# An antibody Fv against ribosomal protein bS6

The target is the small ribosomal subunit protein bS6 of Solidesulfovibrio magneticus.

Target sequence: MRKYEALLLLSPELATDNRQEIVENLKGVLERQGTTMLSVDEWGMKDLAYPVQKKTRGHYTRFEFAAPATAIAEFERIVRITDGVMKFITVKLADKYVPEGA

Starting Fv, with its heavy and light chains each numbered sequentially: VH: QVQLVQSGAEVKKPGASVKVSCKASGYTFTSLRIHWVRQAPGQGLEWMGYINPEDGDTKYAQNFQDRVTMTRDTSISTAYMELSRLRSDDTAVYYCARGPPAFPDYAFLKYWGQGTTVTVSS VL: DIVMSQSPSSLSASVGDRVTITCKSSQSVYSEEKKDNALAWYQQKPGKSPKLLIYWADVRASGVPDRFSGSGSGTDFTLTISSLQPEDFATYYCQQSLSGVTFGQGTKLEIK

Modelled complex:
Amino acid sequence: MRKYEALLLLSPELATDNRQEIVENLKGVLERQGTTMLSVDEWGMKDLAYPVQKKTRGHYTRFEFAAPATAIAEFERIVRITDGVMKFITVKLADKYVPEGA
Amino acid sequence: QVQLVQSGAEVKKPGASVKVSCKASGYTFTSLRIHWVRQAPGQGLEWMGYINPEDGDTKYAQNFQDRVTMTRDTSISTAYMELSRLRSDDTAVYYCARGPPAFPDYAFLKYWGQGTTVTVSS
Amino acid sequence: DIVMSQSPSSLSASVGDRVTITCKSSQSVYSEEKKDNALAWYQQKPGKSPKLLIYWADVRASGVPDRFSGSGSGTDFTLTISSLQPEDFATYYCQQSLSGVTFGQGTKLEIK
Repeated sequence: MRKYEALLLLSPELATDNRQEIVENLKGVLERQGTTMLSVDEWGMKDLAYPVQKKTRGHYTRFEFAAPATAIAEFERIVRITDGVMKFITVKLADKYVPEGA
Repeated sequence: QVQLVQSGAEVKKPGASVKVSCKASGYTFTSLRIHWVRQAPGQGLEWMGYINPEDGDTKYAQNFQDRVTMTRDTSISTAYMELSRLRSDDTAVYYCARGPPAFPDYAFLKYWGQGTTVTVSS
Repeated sequence: DIVMSQSPSSLSASVGDRVTITCKSSQSVYSEEKKDNALAWYQQKPGKSPKLLIYWADVRASGVPDRFSGSGSGTDFTLTISSLQPEDFATYYCQQSLSGVTFGQGTKLEIK
């Protein structure tokens, strides 16, 4: 199990309920892969310093999770094809996750 | 919570039309397509088409192209399917359904209405 | 349009059995746009609306138990139930969404 974060930039044009449903779907994709979700942090709607897909605003959501390395490829595949995700990044935070150290 | 609630059962004669309603709640009605699927007694599922409630754009299955009309009323979050020139083999349960916002152009139908039984008999 | 053919049409099995249902399409259901197969599986019990089990050929829908899995690509797809439970006796449908929408004819899974 390794520790990761994923930062998702979601379209400002999504209705709030659709954005929430998308985030829950992506969380579920990770959970199906043997993942422990550590946090889901909504950073909210932000003005962008540079346009992304011709948008000047977007909604940031951050996942922090522990997962086997194989889970990342499946997660990124689904994120890449998910409507409303304009940009994302997945970063390895630690090679080994130790639950009791939280 | 997302719900799709359909109008009640109908009995029609051959040659008539039927209009089934599907009232959506728990989400932004205009943001996602409403699909219509029917199932004749003892048979499988048959897709009839969809409507995009935002602009009223439709796509119909070829077998229904000349007999089906799908409409919506955004003020009451309701989609409609009207099937004309009914025949006895149009006897079926008619469902409305919605896919997830993650894949709006694909019919991965996660939410379904309870179904509306339409019986066509002389 | 794309015809979906399921095999077998019906099948009897016992609780605890591994069950495999196949679905073949008359042409590829691979979406170049999404780089994935536009294929879903549904479960339907008598008098109930269908329930989405699998989408994109192998992704389990929310709330679907781990014993359900999907596989395949292009024209050949499989739904597997690894250890059959009493609540799994139902009719199963595959469905493509690449070009219009078409369902397979269904596979009825019966106890015994």

All structures here are computer models, and all effects on binding are predicted from them rather than measured.

## The base of CDR-H3 and the light-chain polar contacts

The first step changes heavy Y to G at position 111, and the predicted affinity falls. Heavy Y111, at the end of CDR-H3, only grazes target E21, and glycine makes no lasting contact. Although heavy F103 gains packing against target T82, losing the ring may leave the loop less well supported. The starting design remains the baseline.

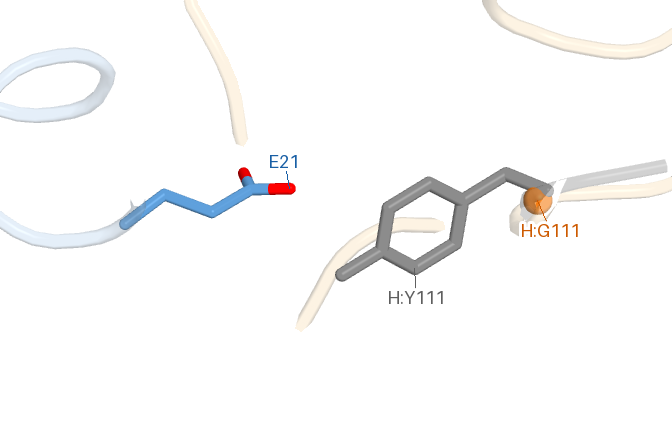
Heavy Y to G at position 111 beside target E21, with the old side chain in gray, the new in orange and the target in blue. Only one of the repeated predictions is pictured each time, with dashes for its possible hydrogen bonds; the text goes by what most predictions agree on, which may be fewer bonds.

Were the binder to take on heavy L to V at position 32, light D to P at position 36 and light Y to F at position 55, a large loss of binding would be expected. In the baseline, light D36 forms a salt bridge with target R77, light Y55 hydrogen-bonds to target N25, and heavy L32 brushes target N18. Proline lacks the charge and phenylalanine the hydroxyl, but the variant cannot be placed reliably, and no single change can be blamed.

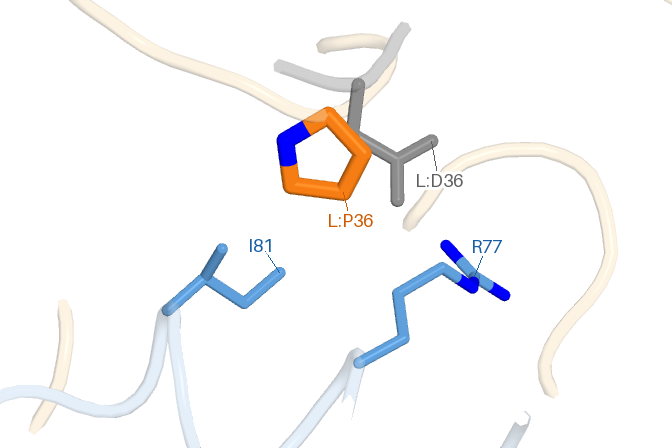
Light D to P at position 36, overlaid on the baseline pose near target R77 and I81.

## The prolines of CDR-H3

Heavy P to Y at position 104 is likely a major setback. The proline rests against target D83, whereas the tyrosine variant has no dependable binding pose. A bulky ring may not fit here, or the loop may need the backbone restraint that proline supplies.

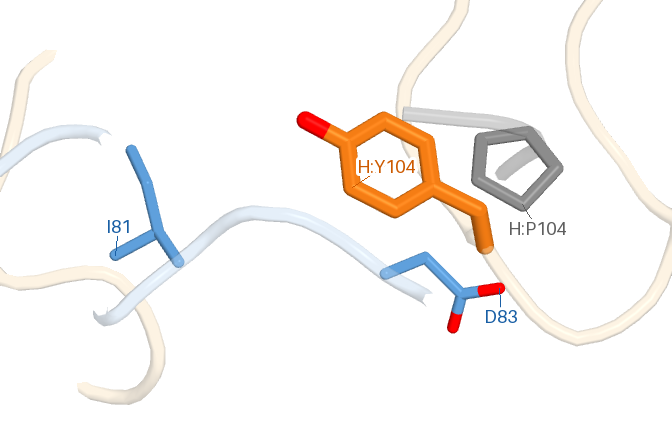
Heavy P to Y at position 104, overlaid on the baseline pose near target I81 and D83.

According to the structural model, heavy P to G at position 101 decreases binding. The proline ring lies against target N18, E21 and I22, along one helix. Glycine offers only a backbone hydrogen bond to E21, and heavy S31 loses its bond to target N18. Target D83 gains a salt bridge with light K34 but also a like-charged neighbor, heavy D105. The lost contacts probably outweigh the new ones.

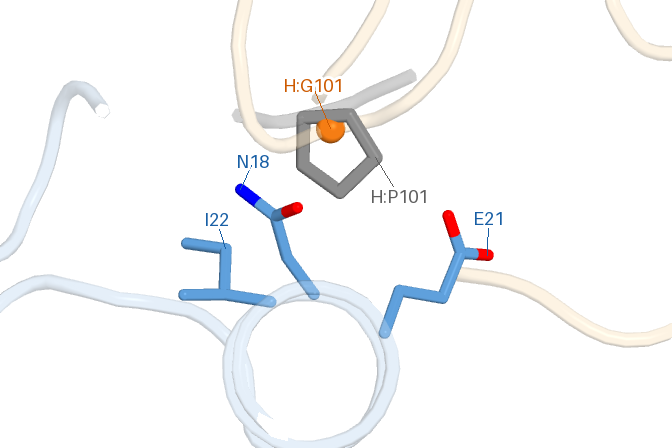
Heavy P to G at position 101, with target N18, E21 and I22.

## Around the target's charged side chains

With heavy Y to F at position 27, heavy Y to K at position 111 and light D to E at position 36 introduced, the computed affinity rises, and this variant becomes the baseline. Light E36 keeps the salt bridge to target R77 and, being one carbon longer, also packs against it. Heavy F27 skims target D17 as the tyrosine did, heavy K111 has no stable partner, and heavy F103 adds packing against target T82. The glutamate is a plausible source of the gain, though this step does not isolate it.

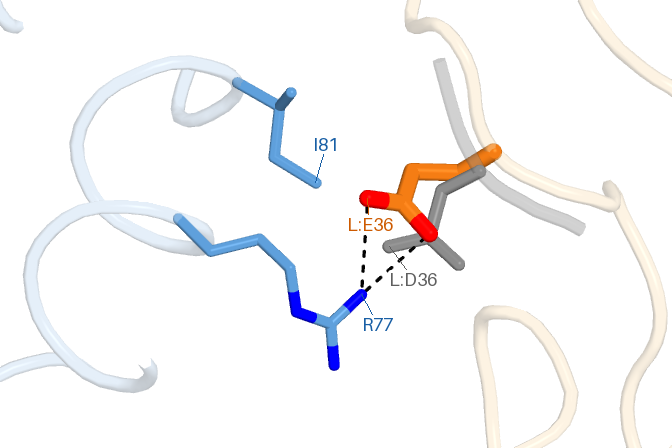
Light D to E at position 36, with target R77 and I81.

Were heavy R to N at position 98, light R to S at position 60 and light A to P at position 61 adopted, predicted binding would drop sharply. In the baseline, heavy R98 forms a salt bridge with target E21, while target R32 bonds to the backbone of light R60 and lightly touches light A61. The variant has no trustworthy pose. Asparagine cannot supply the charge and proline may distort CDR-L2, but their effects cannot be separated.

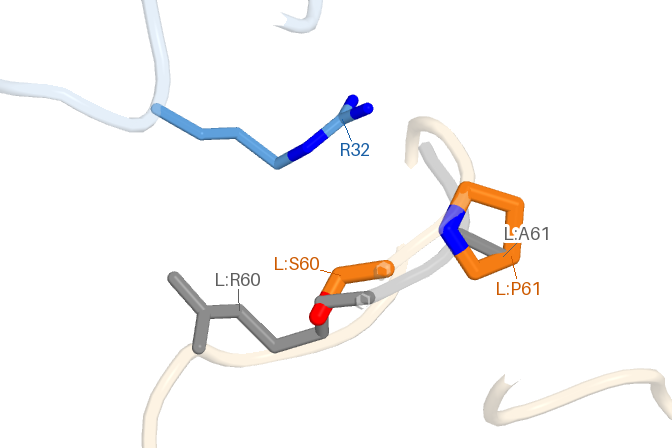
Light R to S at position 60 and A to P at position 61, overlaid on the baseline pose near target R32.

Light D to L at position 58 is likely a setback. The aspartate provides a second salt bridge to target R77, which leucine hardly reaches. The arginine seems to favor two acidic partners, and a hydrocarbon side chain of similar shape cannot stand in for one.

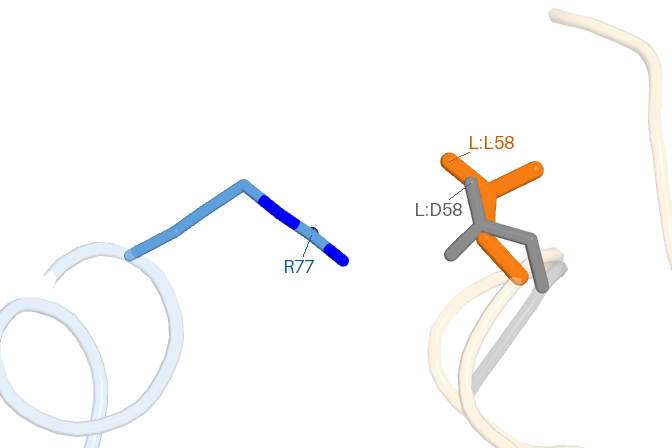
Light D to L at position 58, with target R77.

In the model, heavy K to Y at position 111 increases binding, and the restored tyrosine joins the baseline. Lysine has no persistent contact and tyrosine only a marginal one with target E21, so the ring may act mainly by supporting CDR-H3. The result also suggests that the earlier triple change gained despite its lysine.

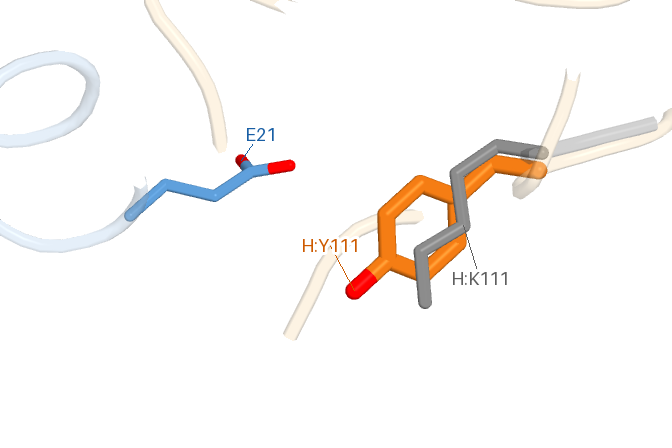
Heavy K to Y at position 111, with target E21.

## The helix carrying target N18, N25 and R32

With heavy S to Y at position 31, heavy A to N at position 102 and light R to W at position 60 in place, predicted affinity holds about steady. Heavy Y31 trades serine's hydrogen bond to target N18 for one to the backbone of target E13, and lies against L14, A15 and N18. Heavy N102 keeps the backbone pairing with target D83, adds bonds to target N25 and the I22 backbone, and packs against both residues and T82. Light W60 keeps the backbone bond to target R32 and adds packing.

Elsewhere, target N25 exchanges light Y55 for heavy K110 as a partner, and target D83 meets both the opposite charge of light K34 and the like charge of heavy D105. The added contacts bring no clear net benefit, and the baseline stands.

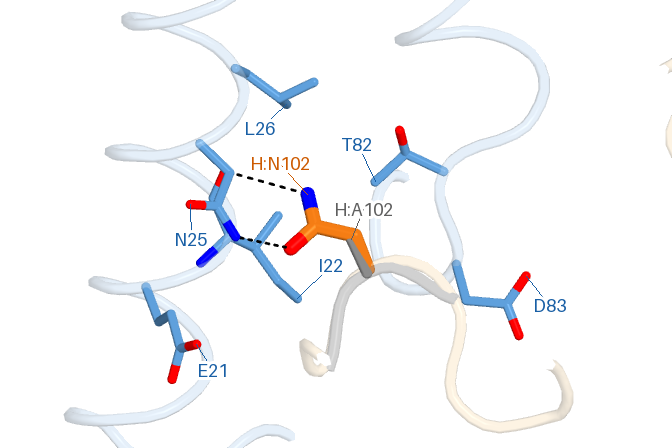
Heavy A to N at position 102, with target E21, I22, N25, L26, T82 and D83.

Were the binder to take on heavy P to M at position 100, the expected result would be improved binding, so this change is carried forward. Proline makes no consistent contact, and methionine just reaches target N25. That touch hardly explains the gain, which may instead reflect a freer backbone or better packing within the loop.

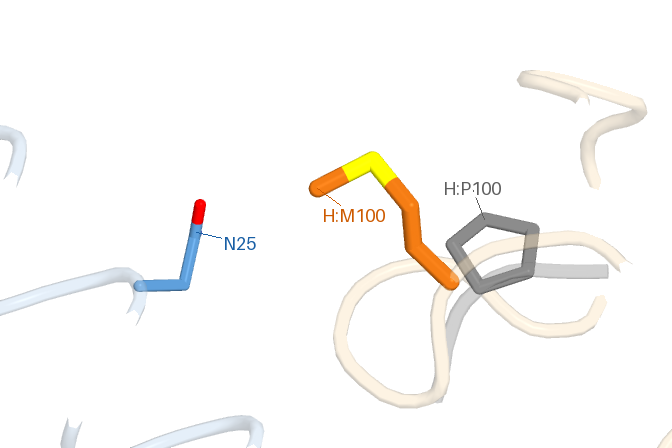
Heavy P to M at position 100, with target N25.

Combining heavy P to L at position 101, light R to A at position 60 and light S to T at position 62 is likely a setback. Heavy L101 still meets target N18 and E21 but loses I22. Light A60 packs against target R32 without the former backbone bond, and light T62 grazes target E24, N25 and G28 instead of R32. New packing of light V59 against target I78, and backbone bonds from light V64 and P65 to target R32, apparently fail to compensate.

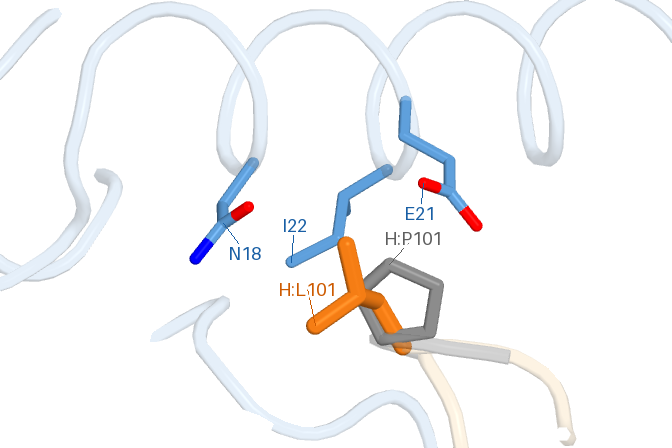
Heavy P to L at position 101, with target N18, E21 and I22.

## The patch around target I81

According to the structural model, light K to I at position 34 weakens binding. Both side chains lie against target I81, but only lysine also hydrogen-bonds to its backbone. Lysine probably suits the site because it combines a nonpolar stem with a tip that can donate that bond.

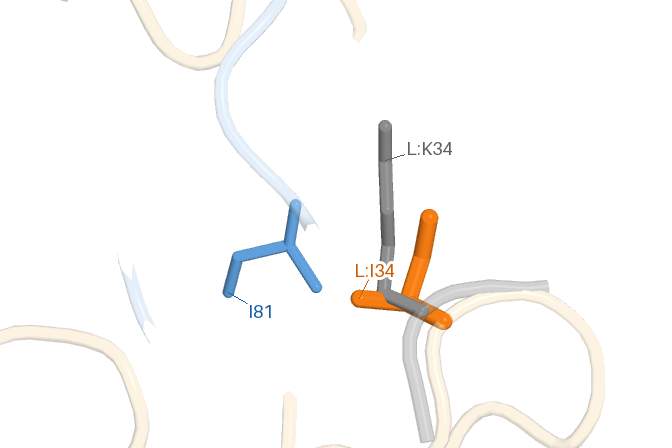
Light K to I at position 34, with target I81.

With heavy F to L at position 103 introduced, the computed affinity falls steeply. Phenylalanine packs against target I81, while the smaller leucine scarcely touches it. Light R60 also ends up close to the like charge of target R32. Hydrophobicity alone seems insufficient here without the reach and broad face of the ring.

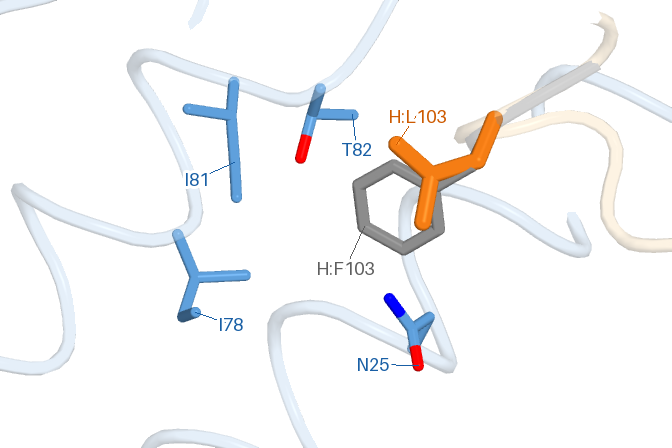
Heavy F to L at position 103, with target N25, I78, I81 and T82.

Were the light chain to take on W to I at position 56, R to Q at position 60 and S to E at position 62, the predicted loss of binding would be large. Light I56 still meets target I81 and light Q60 preserves the contacts with target R32, while light E62 loses serine's faint touch on R32. However, light K34 loses both its bond and its packing with I81, and light E36 stops packing against target R77. The tryptophan may brace these CDR-L1 neighbors, although the accompanying changes leave that uncertain.

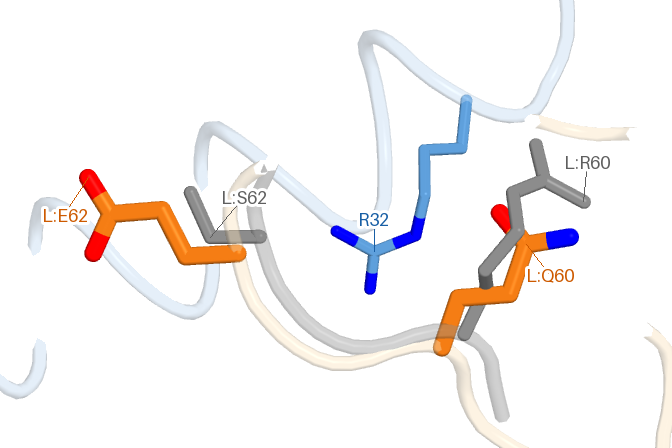
Light R to Q at position 60 and S to E at position 62, with target R32.

## The heavy-chain loops and the start of CDR-L2

Heavy P to A at position 101 is likely a wash, and the baseline keeps proline. Alanine gives up target I22 but still packs against N18 and E21, adding a backbone hydrogen bond to the latter. Set beside glycine, this suggests that a methyl group supplies enough packing. It also means that losing I22 need not explain the leucine variant's decline.

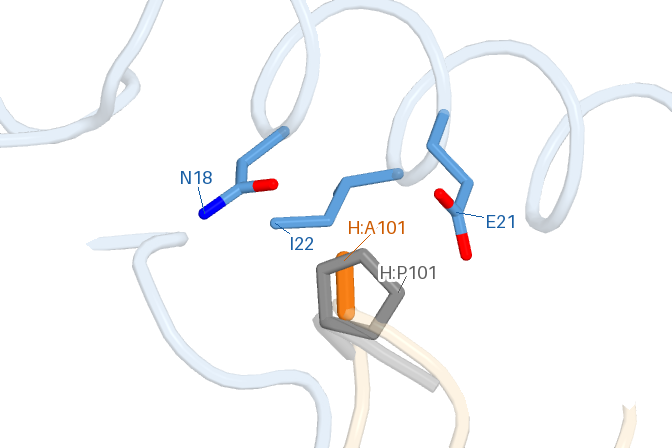
Heavy P to A at position 101, with target N18, E21 and I22.

In the model, heavy T to R at position 28, light K to G at position 34 and light Y to R at position 55 together greatly decrease binding. The original residues hydrogen-bond to target D17, the I81 backbone and N25, respectively, and no reliable pose emerges without them. Disturbing several separate anchors at once is a reasonable explanation, but the share of each is unknown.

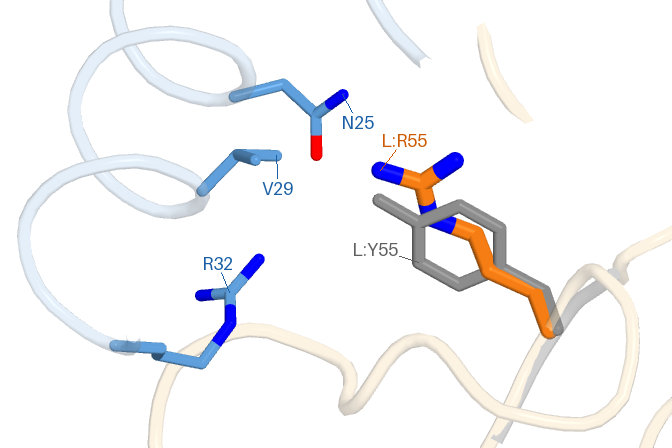
Light Y to R at position 55, overlaid on the baseline pose near target N25, V29 and R32.

With light W to Y at position 56 introduced, predicted affinity falls. Tyrosine packs against target I81 as tryptophan does, yet light K34 again loses its bond and packing there. This single change strengthens the inference that the larger ring helps hold the lysine against the target.

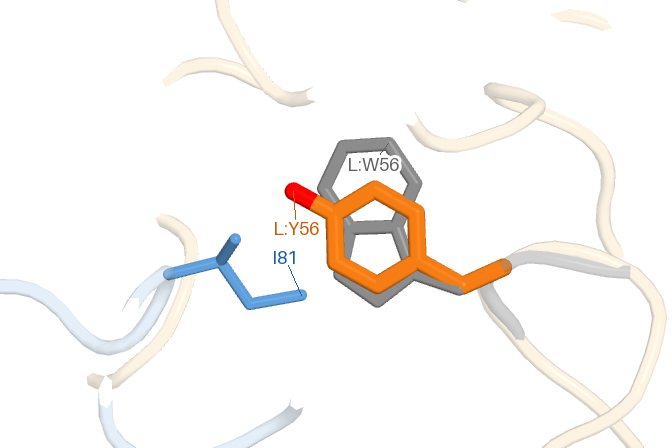
Light W to Y at position 56, with target I81.

Were the binder to take on heavy I to L at position 34, essentially no change in binding would be expected. Neither side chain engages the target steadily, and the two isomers probably fill the same space in the antibody. The baseline retains isoleucine.

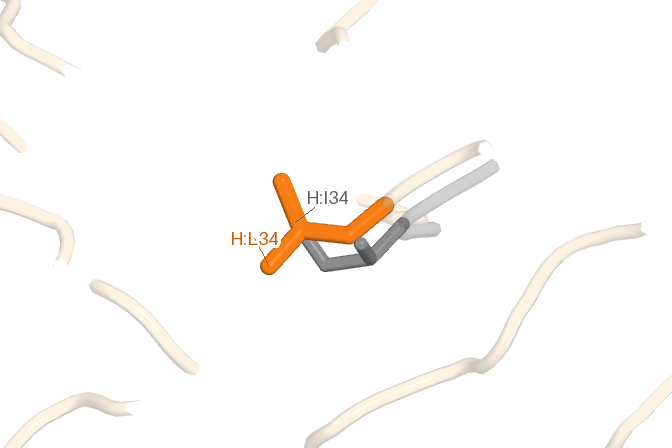
Heavy I to L at position 34, with no target residue near enough to draw.

## The interface as a whole

The best design carries heavy Y to F at position 27, heavy P to M at position 100 and light D to E at position 36. It is predicted to bind far better than the start, and its interface is modelled with confidence.

Final sequence: VH: QVQLVQSGAEVKKPGASVKVSCKASGFTFTSLRIHWVRQAPGQGLEWMGYINPEDGDTKYAQNFQDRVTMTRDTSISTAYMELSRLRSDDTAVYYCARGMPAFPDYAFLKYWGQGTTVTVSS VL: DIVMSQSPSSLSASVGDRVTITCKSSQSVYSEEKKENALAWYQQKPGKSPKLLIYWADVRASGVPDRFSGSGSGTDFTLTISSLQPEDFATYYCQQSLSGVTFGQGTKLEIK

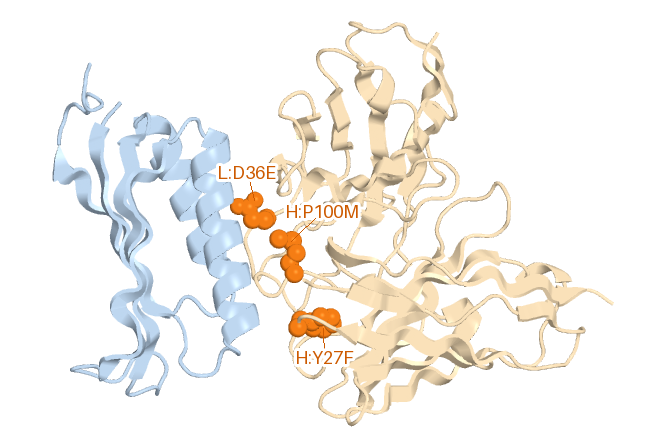
The final complex, with the target in pale blue, the binder in pale orange and the side chains that differ from the start as orange spheres.

The predictions favor a binder that surrounds target I81 with an aromatic ring at heavy 103, tryptophan at light 56 and a hydrogen-bonding lysine at light 34. They favor acidic side chains at light 36 and 58 opposite target R77, with glutamate possibly the better fit at 36. In CDR-H3, they prefer methionine to proline at 100, a compact proline or alanine at 101, proline at 104 and tyrosine at 111.

The modelled interface also uses heavy T28, S31 and R98 against target D17, N18 and E21, light Y55 against target N25, and the backbones of heavy A102 and light R60 against target D83 and R32. These positions change only in combination, so their individual requirements are less certain.

The predictions argue against shrinking the rings beside target I81, replacing charged partners with hydrocarbon, putting glycine at heavy 101 or 111, and placing a bulky ring at heavy 104.